# Reading a barstar interface, one nanobody variant at a time

The surface in question belongs to barstar, the inhibitor of the ribonuclease barnase, here from Crossiella. It is a stretch of helix where small alanines sit among acidic side chains, flanked by a pair of arginines and the exposed edge of a β-strand. The binder covering it is a 112-residue nanobody, which uses both its CDR loops and its framework.

Target sequence: MTPVEHVVDGSTLRTGRAALAAFAEALSFPDYFGGNLDALYDCLTDLSWLPAVEHHVHWTHAEVLRRNDPDAFAGISEVLADAVAANPLLTVRVTA

Starting nanobody: EVQLVESGGGLVQAGGSLRLSCVASGIIISDSVFAWYRQPPGNERDWVATISGTATLYADSVKGRFTVSRDNAKNTLYLQMNSLEPEDTATYYCWDYDHRIWGQGTLVTVSS

Computation, rather than measurement, supplies every structure here and every verdict on whether binding rises, falls or holds. A script chooses the changes, and each variant is built on and compared with the template, meaning the best design so far. Residues are numbered sequentially along each chain, without an antibody numbering scheme.

## 1. S52A

The predicted effect of S52A, in CDR2, is strongly negative. The template's serine hydrogen bonds to target D82, whereas the alanine variant has no reliable docked arrangement. Alanine is essentially serine without its hydroxyl, so that group probably helps anchor the loop to the acidic helix.

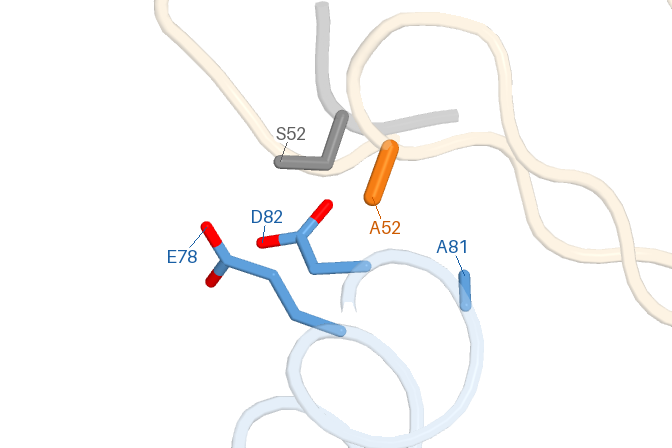
S52A beside target E78, A81 and D82, with the old side chain gray, the new one orange and target residues blue. Dashes in these pictures mark polar contacts in a single prediction; the text follows the consensus of the predictions, so the two can differ.

## 2. T50I, T56S, R100T

T50I and T56S in CDR2, with R100T in CDR3, have a large negative predicted effect. In the template, T50 hydrogen bonds to target S77, T56 grazes target A81, and R100 forms a salt bridge with target D71. The variant cannot be placed with confidence. Isoleucine may crowd S77, but no one change can be singled out.

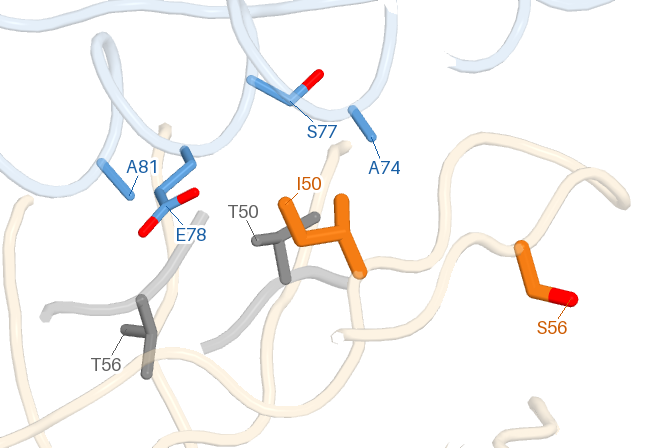
T50I and T56S near target A74, S77, E78 and A81.

## 3. A55V, Y58L, A59G

For the CDR2 changes A55V, Y58L and A59G, the prediction is sharply negative. Binder A55 rests against target A81, while Y58 and A59 only brush target V94. The variant's binding position is uncertain. Valine might be too bulky so near the helix, or the other changes might loosen the nanobody's own structure.

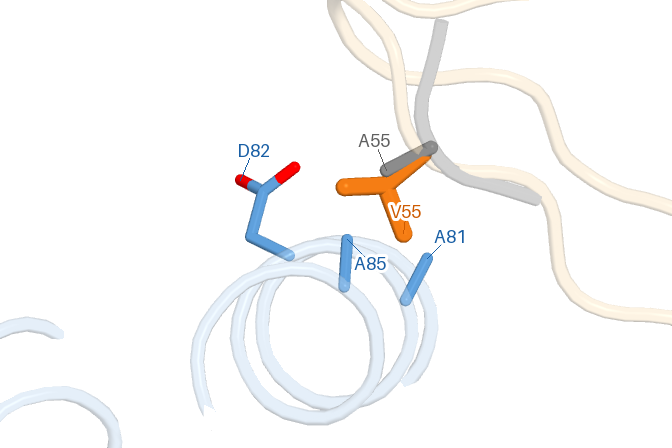
A55V laid onto the template's pose, with target A81, D82 and A85.

## 4. R100Q

R100Q, in CDR3, is neutral in its predicted effect, so the template stands. The arginine's salt bridge with target D71 gives way to a faint touch from glutamine. That pairing seems dispensable, perhaps because exposed charges are nearly as well satisfied by water.

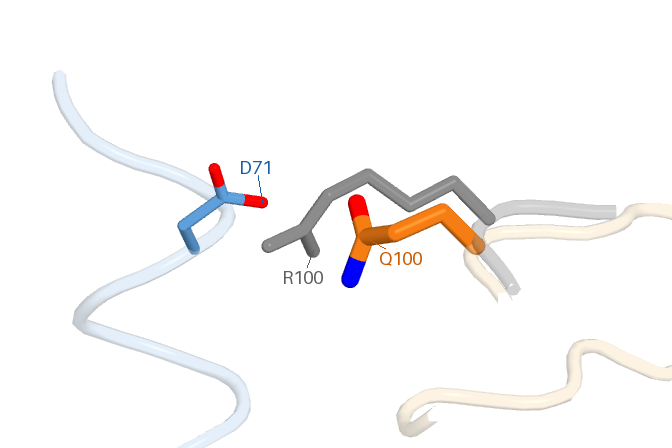
R100Q next to target D71.

## 5. T56M, L57W, W95F

Combining T56M and L57W in CDR2 with W95F in CDR3 gives a strongly negative predicted effect. Binder L57 nestles among target S77, L80, A81 and V92, while T56 and W95 skim target A81 and A74, respectively. No dependable complex emerges for the variant. An oversized tryptophan at 57 is a plausible cause, though it is not tested alone.

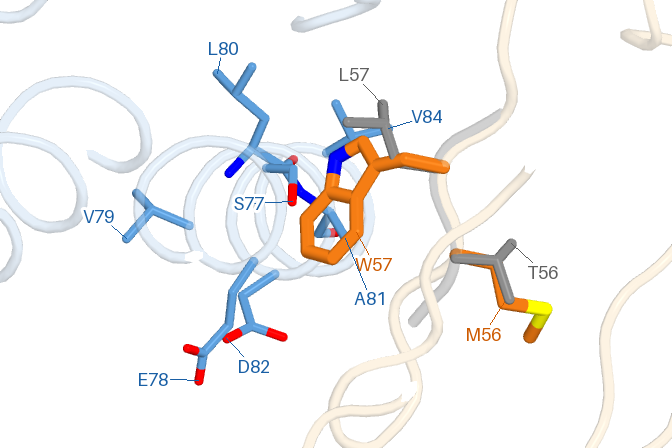
L57W and T56M laid onto the template's pose, along the target stretch from S77 to V84.

## 6. A55G, R100G

With A55G in CDR2 and R100G in CDR3, the predicted effect is positive, and both enter the template. Where A55 pressed on target A81, glycine lies lightly across A81, D82 and A85. Position 100 gives up its salt bridge to target D71, and binder T54 gains a hydrogen bond to target D82.

Removing the methyl at 55 may let the loop settle against the helix. The two glycines arrive together, however, so neither earns sole credit.

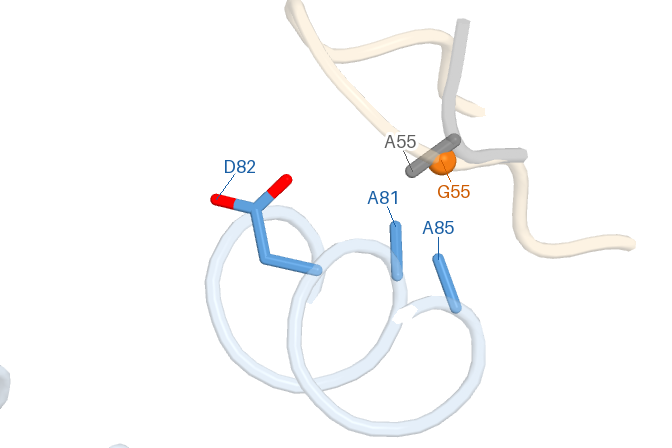
A55G beside target A81, D82 and A85.

## 7. G55M, A59I, W95F

G55M and A59I in CDR2, plus W95F in CDR3, are heavily negative in the prediction. In the template, G55 skims the target helix, A59 brushes target V94, and W95 now leans on target A74. The variant finds no convincing fit. Methionine could push CDR2 away from the helix, although either companion change might also hurt.

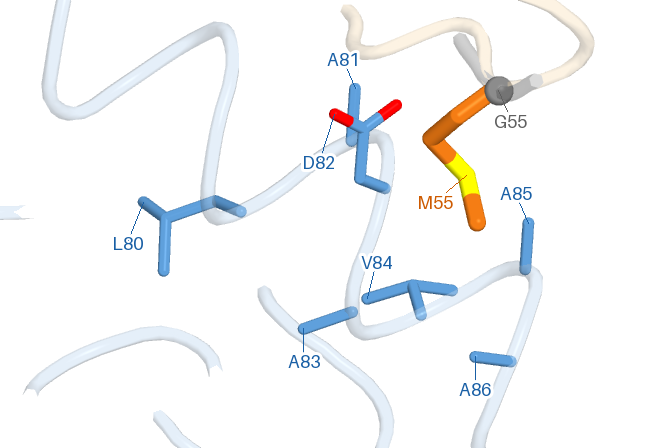
G55M laid onto the template's pose, beside the target stretch from L80 to A86.

## 8. T56I

The predicted effect of T56I, in CDR2, is neutral, and the template keeps threonine. Both side chains make only glancing contact with target A81. A more hydrophobic residue presumably gains little where it has so little surface to bury.

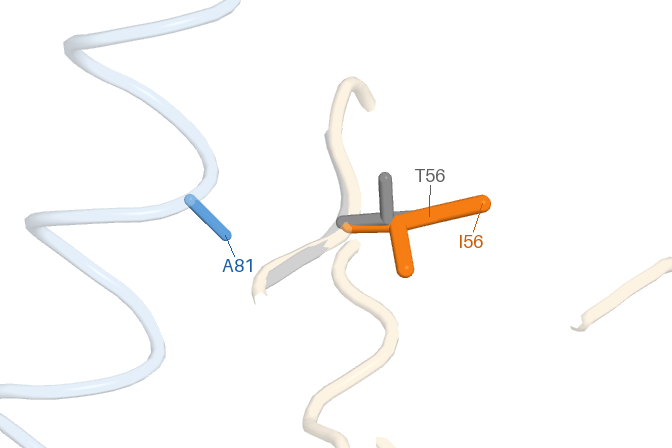
T56I near target A81.

## 9. V33T

V33T, in CDR1, has a positive predicted effect and joins the template. Valine simply lay against target E78, while threonine keeps that contact and adds a hydrogen bond. The two have nearly the same shape, so the gain probably comes from offering the carboxylate a hydroxyl in place of a methyl. The design improves even though binder T50 loses its hydrogen bond to target S77.

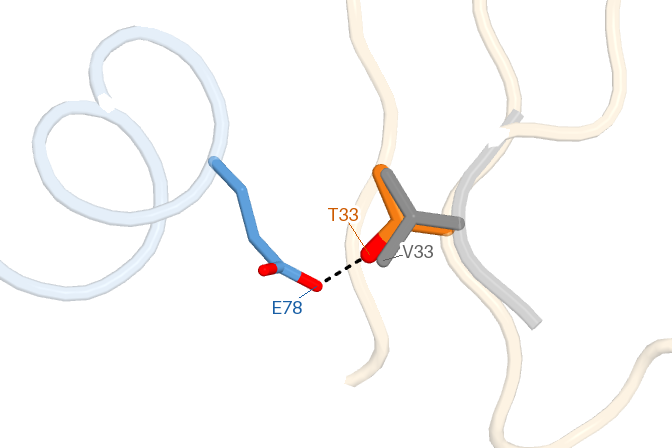
V33T against target E78.

## 10. T50L, T56P

Together, the CDR2 changes T50L and T56P produce a large negative predicted effect. T50 had rested on target S77 and T56 had grazed target A81, but the variant's placement is unreliable. Leucine may need more room than position 50 offers, or proline may bend the loop out of shape.

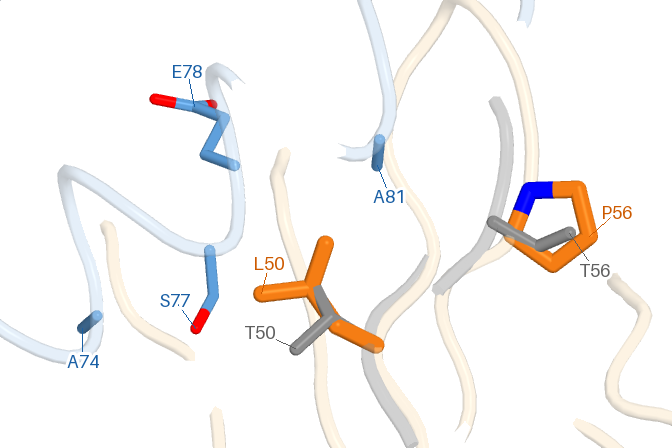
T50L and T56P laid onto the template's pose, near target A74, S77, E78 and A81.

## 11. I28D, S52T, Y97K

I28D in CDR1, S52T in CDR2 and Y97K in CDR3 are positive in predicted effect, and all three are carried forward. Position 28 makes no lasting target contact before or after. T52 keeps the hydrogen bond to target D82 and adds close contact with E78 and D82. Tyrosine 97 lay across target A74, G75 and E78, whereas lysine touches A74 and E78 and forms a salt bridge with the latter.

Elsewhere, binder E44 gains a salt bridge to target R66, and binder T50 slips off target S77. Better charge matching and a snugger fit at 52 could both help, but their shares cannot be separated.

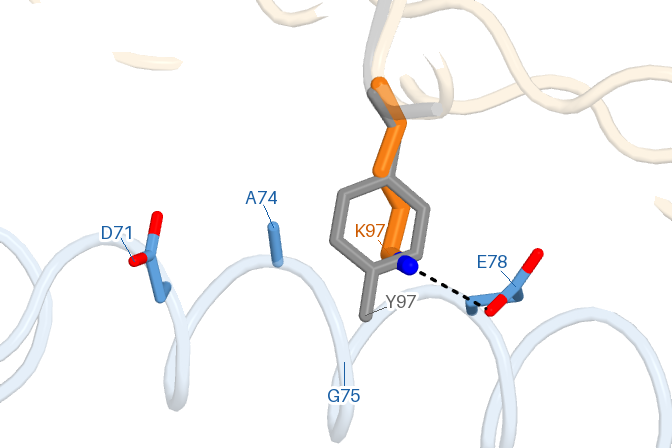
Y97K among target D71, A74, G75 and E78.

## 12. K97R

Making K97R in CDR3 has a neutral predicted effect, so lysine stays. Arginine reproduces the contacts with target A74 and E78, including the salt bridge. A long, positively charged side chain appears to suit this spot with either tip.

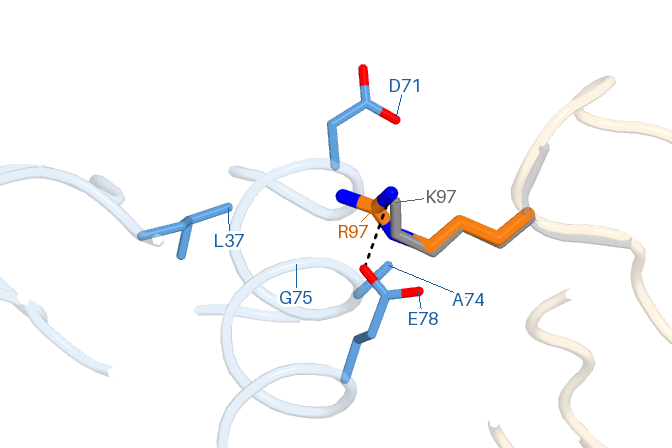
K97R with target L37, D71, A74, G75 and E78.

## 13. L57F

For L57F, in CDR2, the predicted effect is strongly negative. Leucine fits between helix and strand, touching target S77, L80, A81, V92 and V94. With phenylalanine, no trustworthy complex is found. Both are hydrophobic, so the likely problem is shape: a broad, rigid ring in a space suited to a branched aliphatic chain.

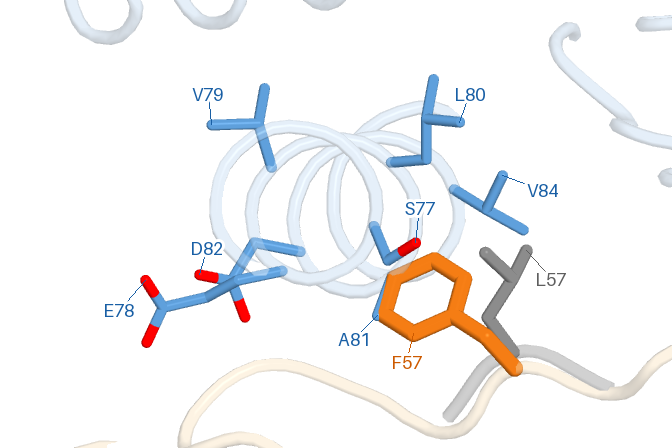
L57F laid onto the template's pose, along the target stretch from S77 to V84.

## 14. G55V

G55V, also in CDR2, is markedly negative in the prediction. Glycine lightly touches target A81, D82 and A85, while the valine variant has no settled binding position. This single change suggests that the loop passes too close to the helix for a branched side chain, or needs a backbone shape that valine resists.

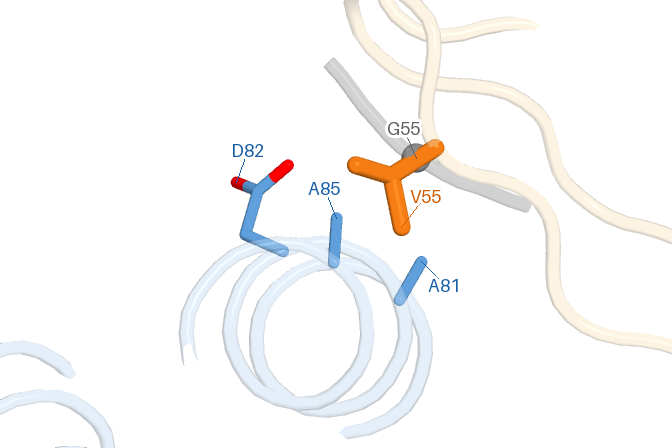
G55V laid onto the template's pose, with target A81, D82 and A85.

## 15. T52A, L57F

Pairing T52A with L57F in CDR2 has a large negative predicted effect. The changes remove the hydroxyl that bonds to target D82 and replace the leucine lodged by target L80 and V92, leaving the docking uncertain. Alanine at 52 and phenylalanine at 57 were each damaging alone, so both may contribute.

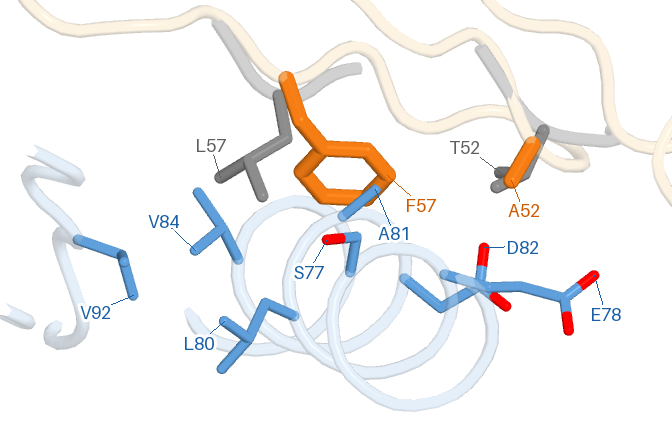
L57F and T52A laid onto the template's pose, near target S77, E78, L80, A81, D82 and V92.

## 16. T56N, W95I

The predicted effect of T56N in CDR2 with W95I in CDR3 is strongly negative. T56 had only brushed target A81, while W95 lay on target A74, and the variant cannot be docked reliably. Since position 56 is peripheral and tolerates isoleucine, losing the tryptophan's broad ring is the likelier cause, though asparagine is not cleared.

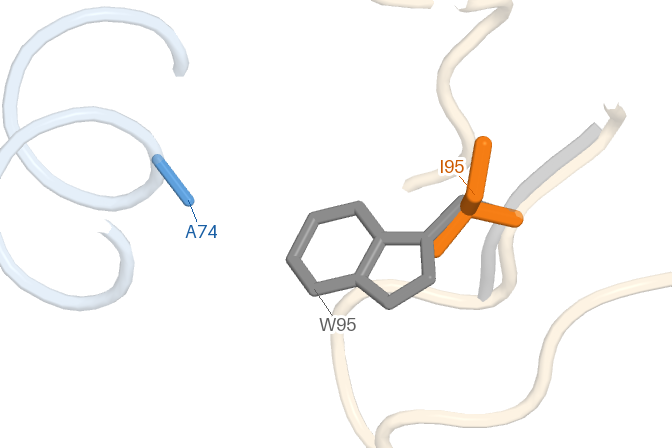
W95I laid onto the template's pose, beside target A74.

## 17. T33H, K97W

T33H in CDR1 and K97W in CDR3 give a steeply negative predicted effect. Histidine hardly reaches target E78, where threonine made a hydrogen bond. Tryptophan rests on target F73 and A74 but gives up lysine's salt bridge to E78. Binder E44 and D46 also lose their salt bridges to target R66. The aromatic rings seem to shift the binding geometry, at a cost that the new hydrophobic contact does not repay.

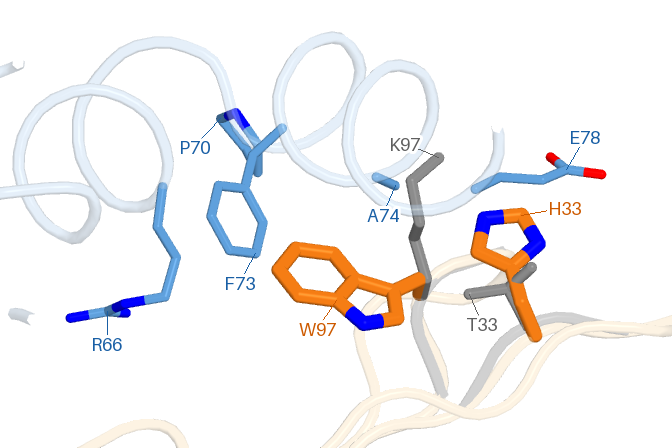
K97W and T33H, with the template laid onto the new pose, near target R66, P70, F73, A74 and E78.

## 18. T56I, L57I

With T56I and L57I in CDR2, the predicted effect is neutral, and neither is kept. Position 56 still grazes target A81. I57 retains leucine's contacts with target L80, A81, V92 and V94 but leaves S77, where binder T50 regains its contact and hydrogen bond. The site evidently accepts another aliphatic side chain of the same size.

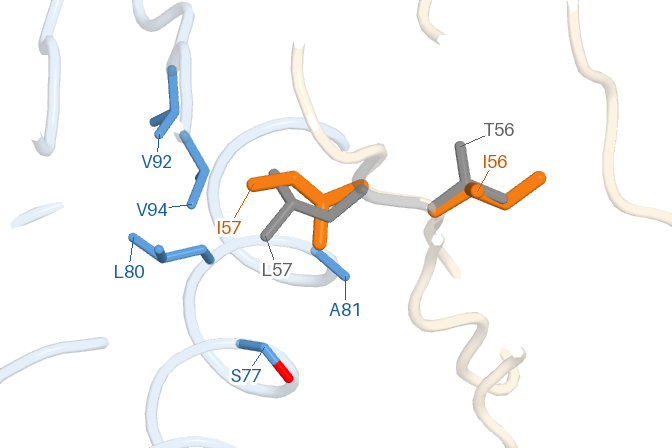
L57I and T56I with target S77, L80, A81, V92 and V94.

## 19. T33K, G55Y

T33K in CDR1 and G55Y in CDR2 have a strongly negative predicted effect. T33 had hydrogen bonded to target E78 and G55 had skimmed the helix, but the variant lacks a credible docked structure. Tyrosine probably overfills the space where even valine fails, which leaves open whether lysine could work at 33.

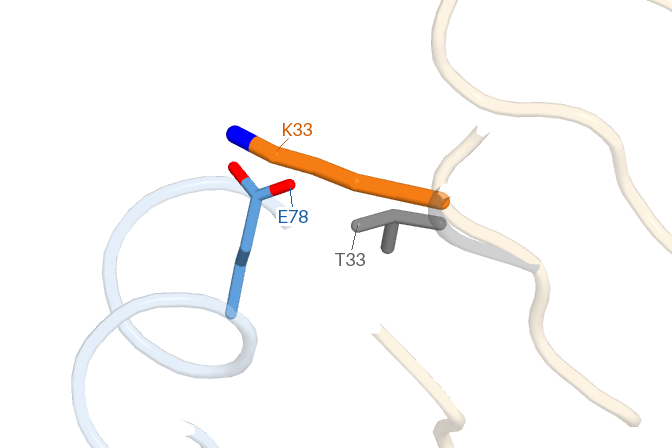
T33K laid onto the template's pose, beside target E78.

## The resulting design

The best design overall is variant 11, carrying I28D, V33T, S52T, A55G, Y97K and R100G. Its predicted binding is far better than that of the starting nanobody, and its interface is modelled with confidence.

Final nanobody: EVQLVESGGGLVQAGGSLRLSCVASGIDISDSTFAWYRQPPGNERDWVATITGTGTLYADSVKGRFTVSRDNAKNTLYLQMNSLEPEDTATYYCWDKDHGIWGQGTLVTVSS

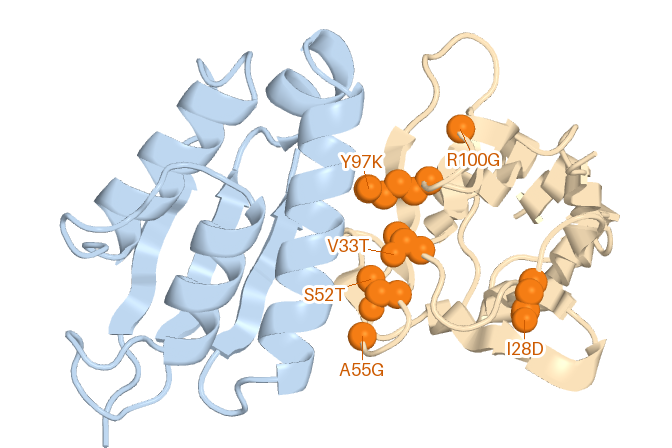
The whole final complex, with the target pale blue, the binder pale orange and side chains that differ from the start as orange spheres.

## What this target wants

The predictions favor small hydroxyl-bearing residues facing the acidic helix: binder T33 for target E78, and T52 and T54 for target D82. They suit lysine or arginine at binder position 97, also paired with E78. Binder D98 sits near that same glutamate, a possible repulsion that remains untested.

They also favor a compact fit, with glycine at binder position 55 and leucine or isoleucine at 57, against target L80, A81, V92 and V94. Binder W95, on target A74, and T50 look worth keeping, although they were only replaced alongside other changes. Position 56 tolerates isoleucine, and position 100 needs no salt bridge.

The rest of the modelled interface was never varied. Binder E44 and D46 pair with target R66, E44 also reaches R67, and binder R45 makes a backbone hydrogen bond with R66. Binder W47 covers target F73 and V94. Along the strand, binder D60 pairs with target R93 and bonds backbone to backbone with V94, while binder K63 reaches the backbone of target V92.

Above all, the predictions argue against losing the hydroxyl at 52, adding bulk at 55, placing an aromatic ring at 57, or replacing both partners of target E78 with rings.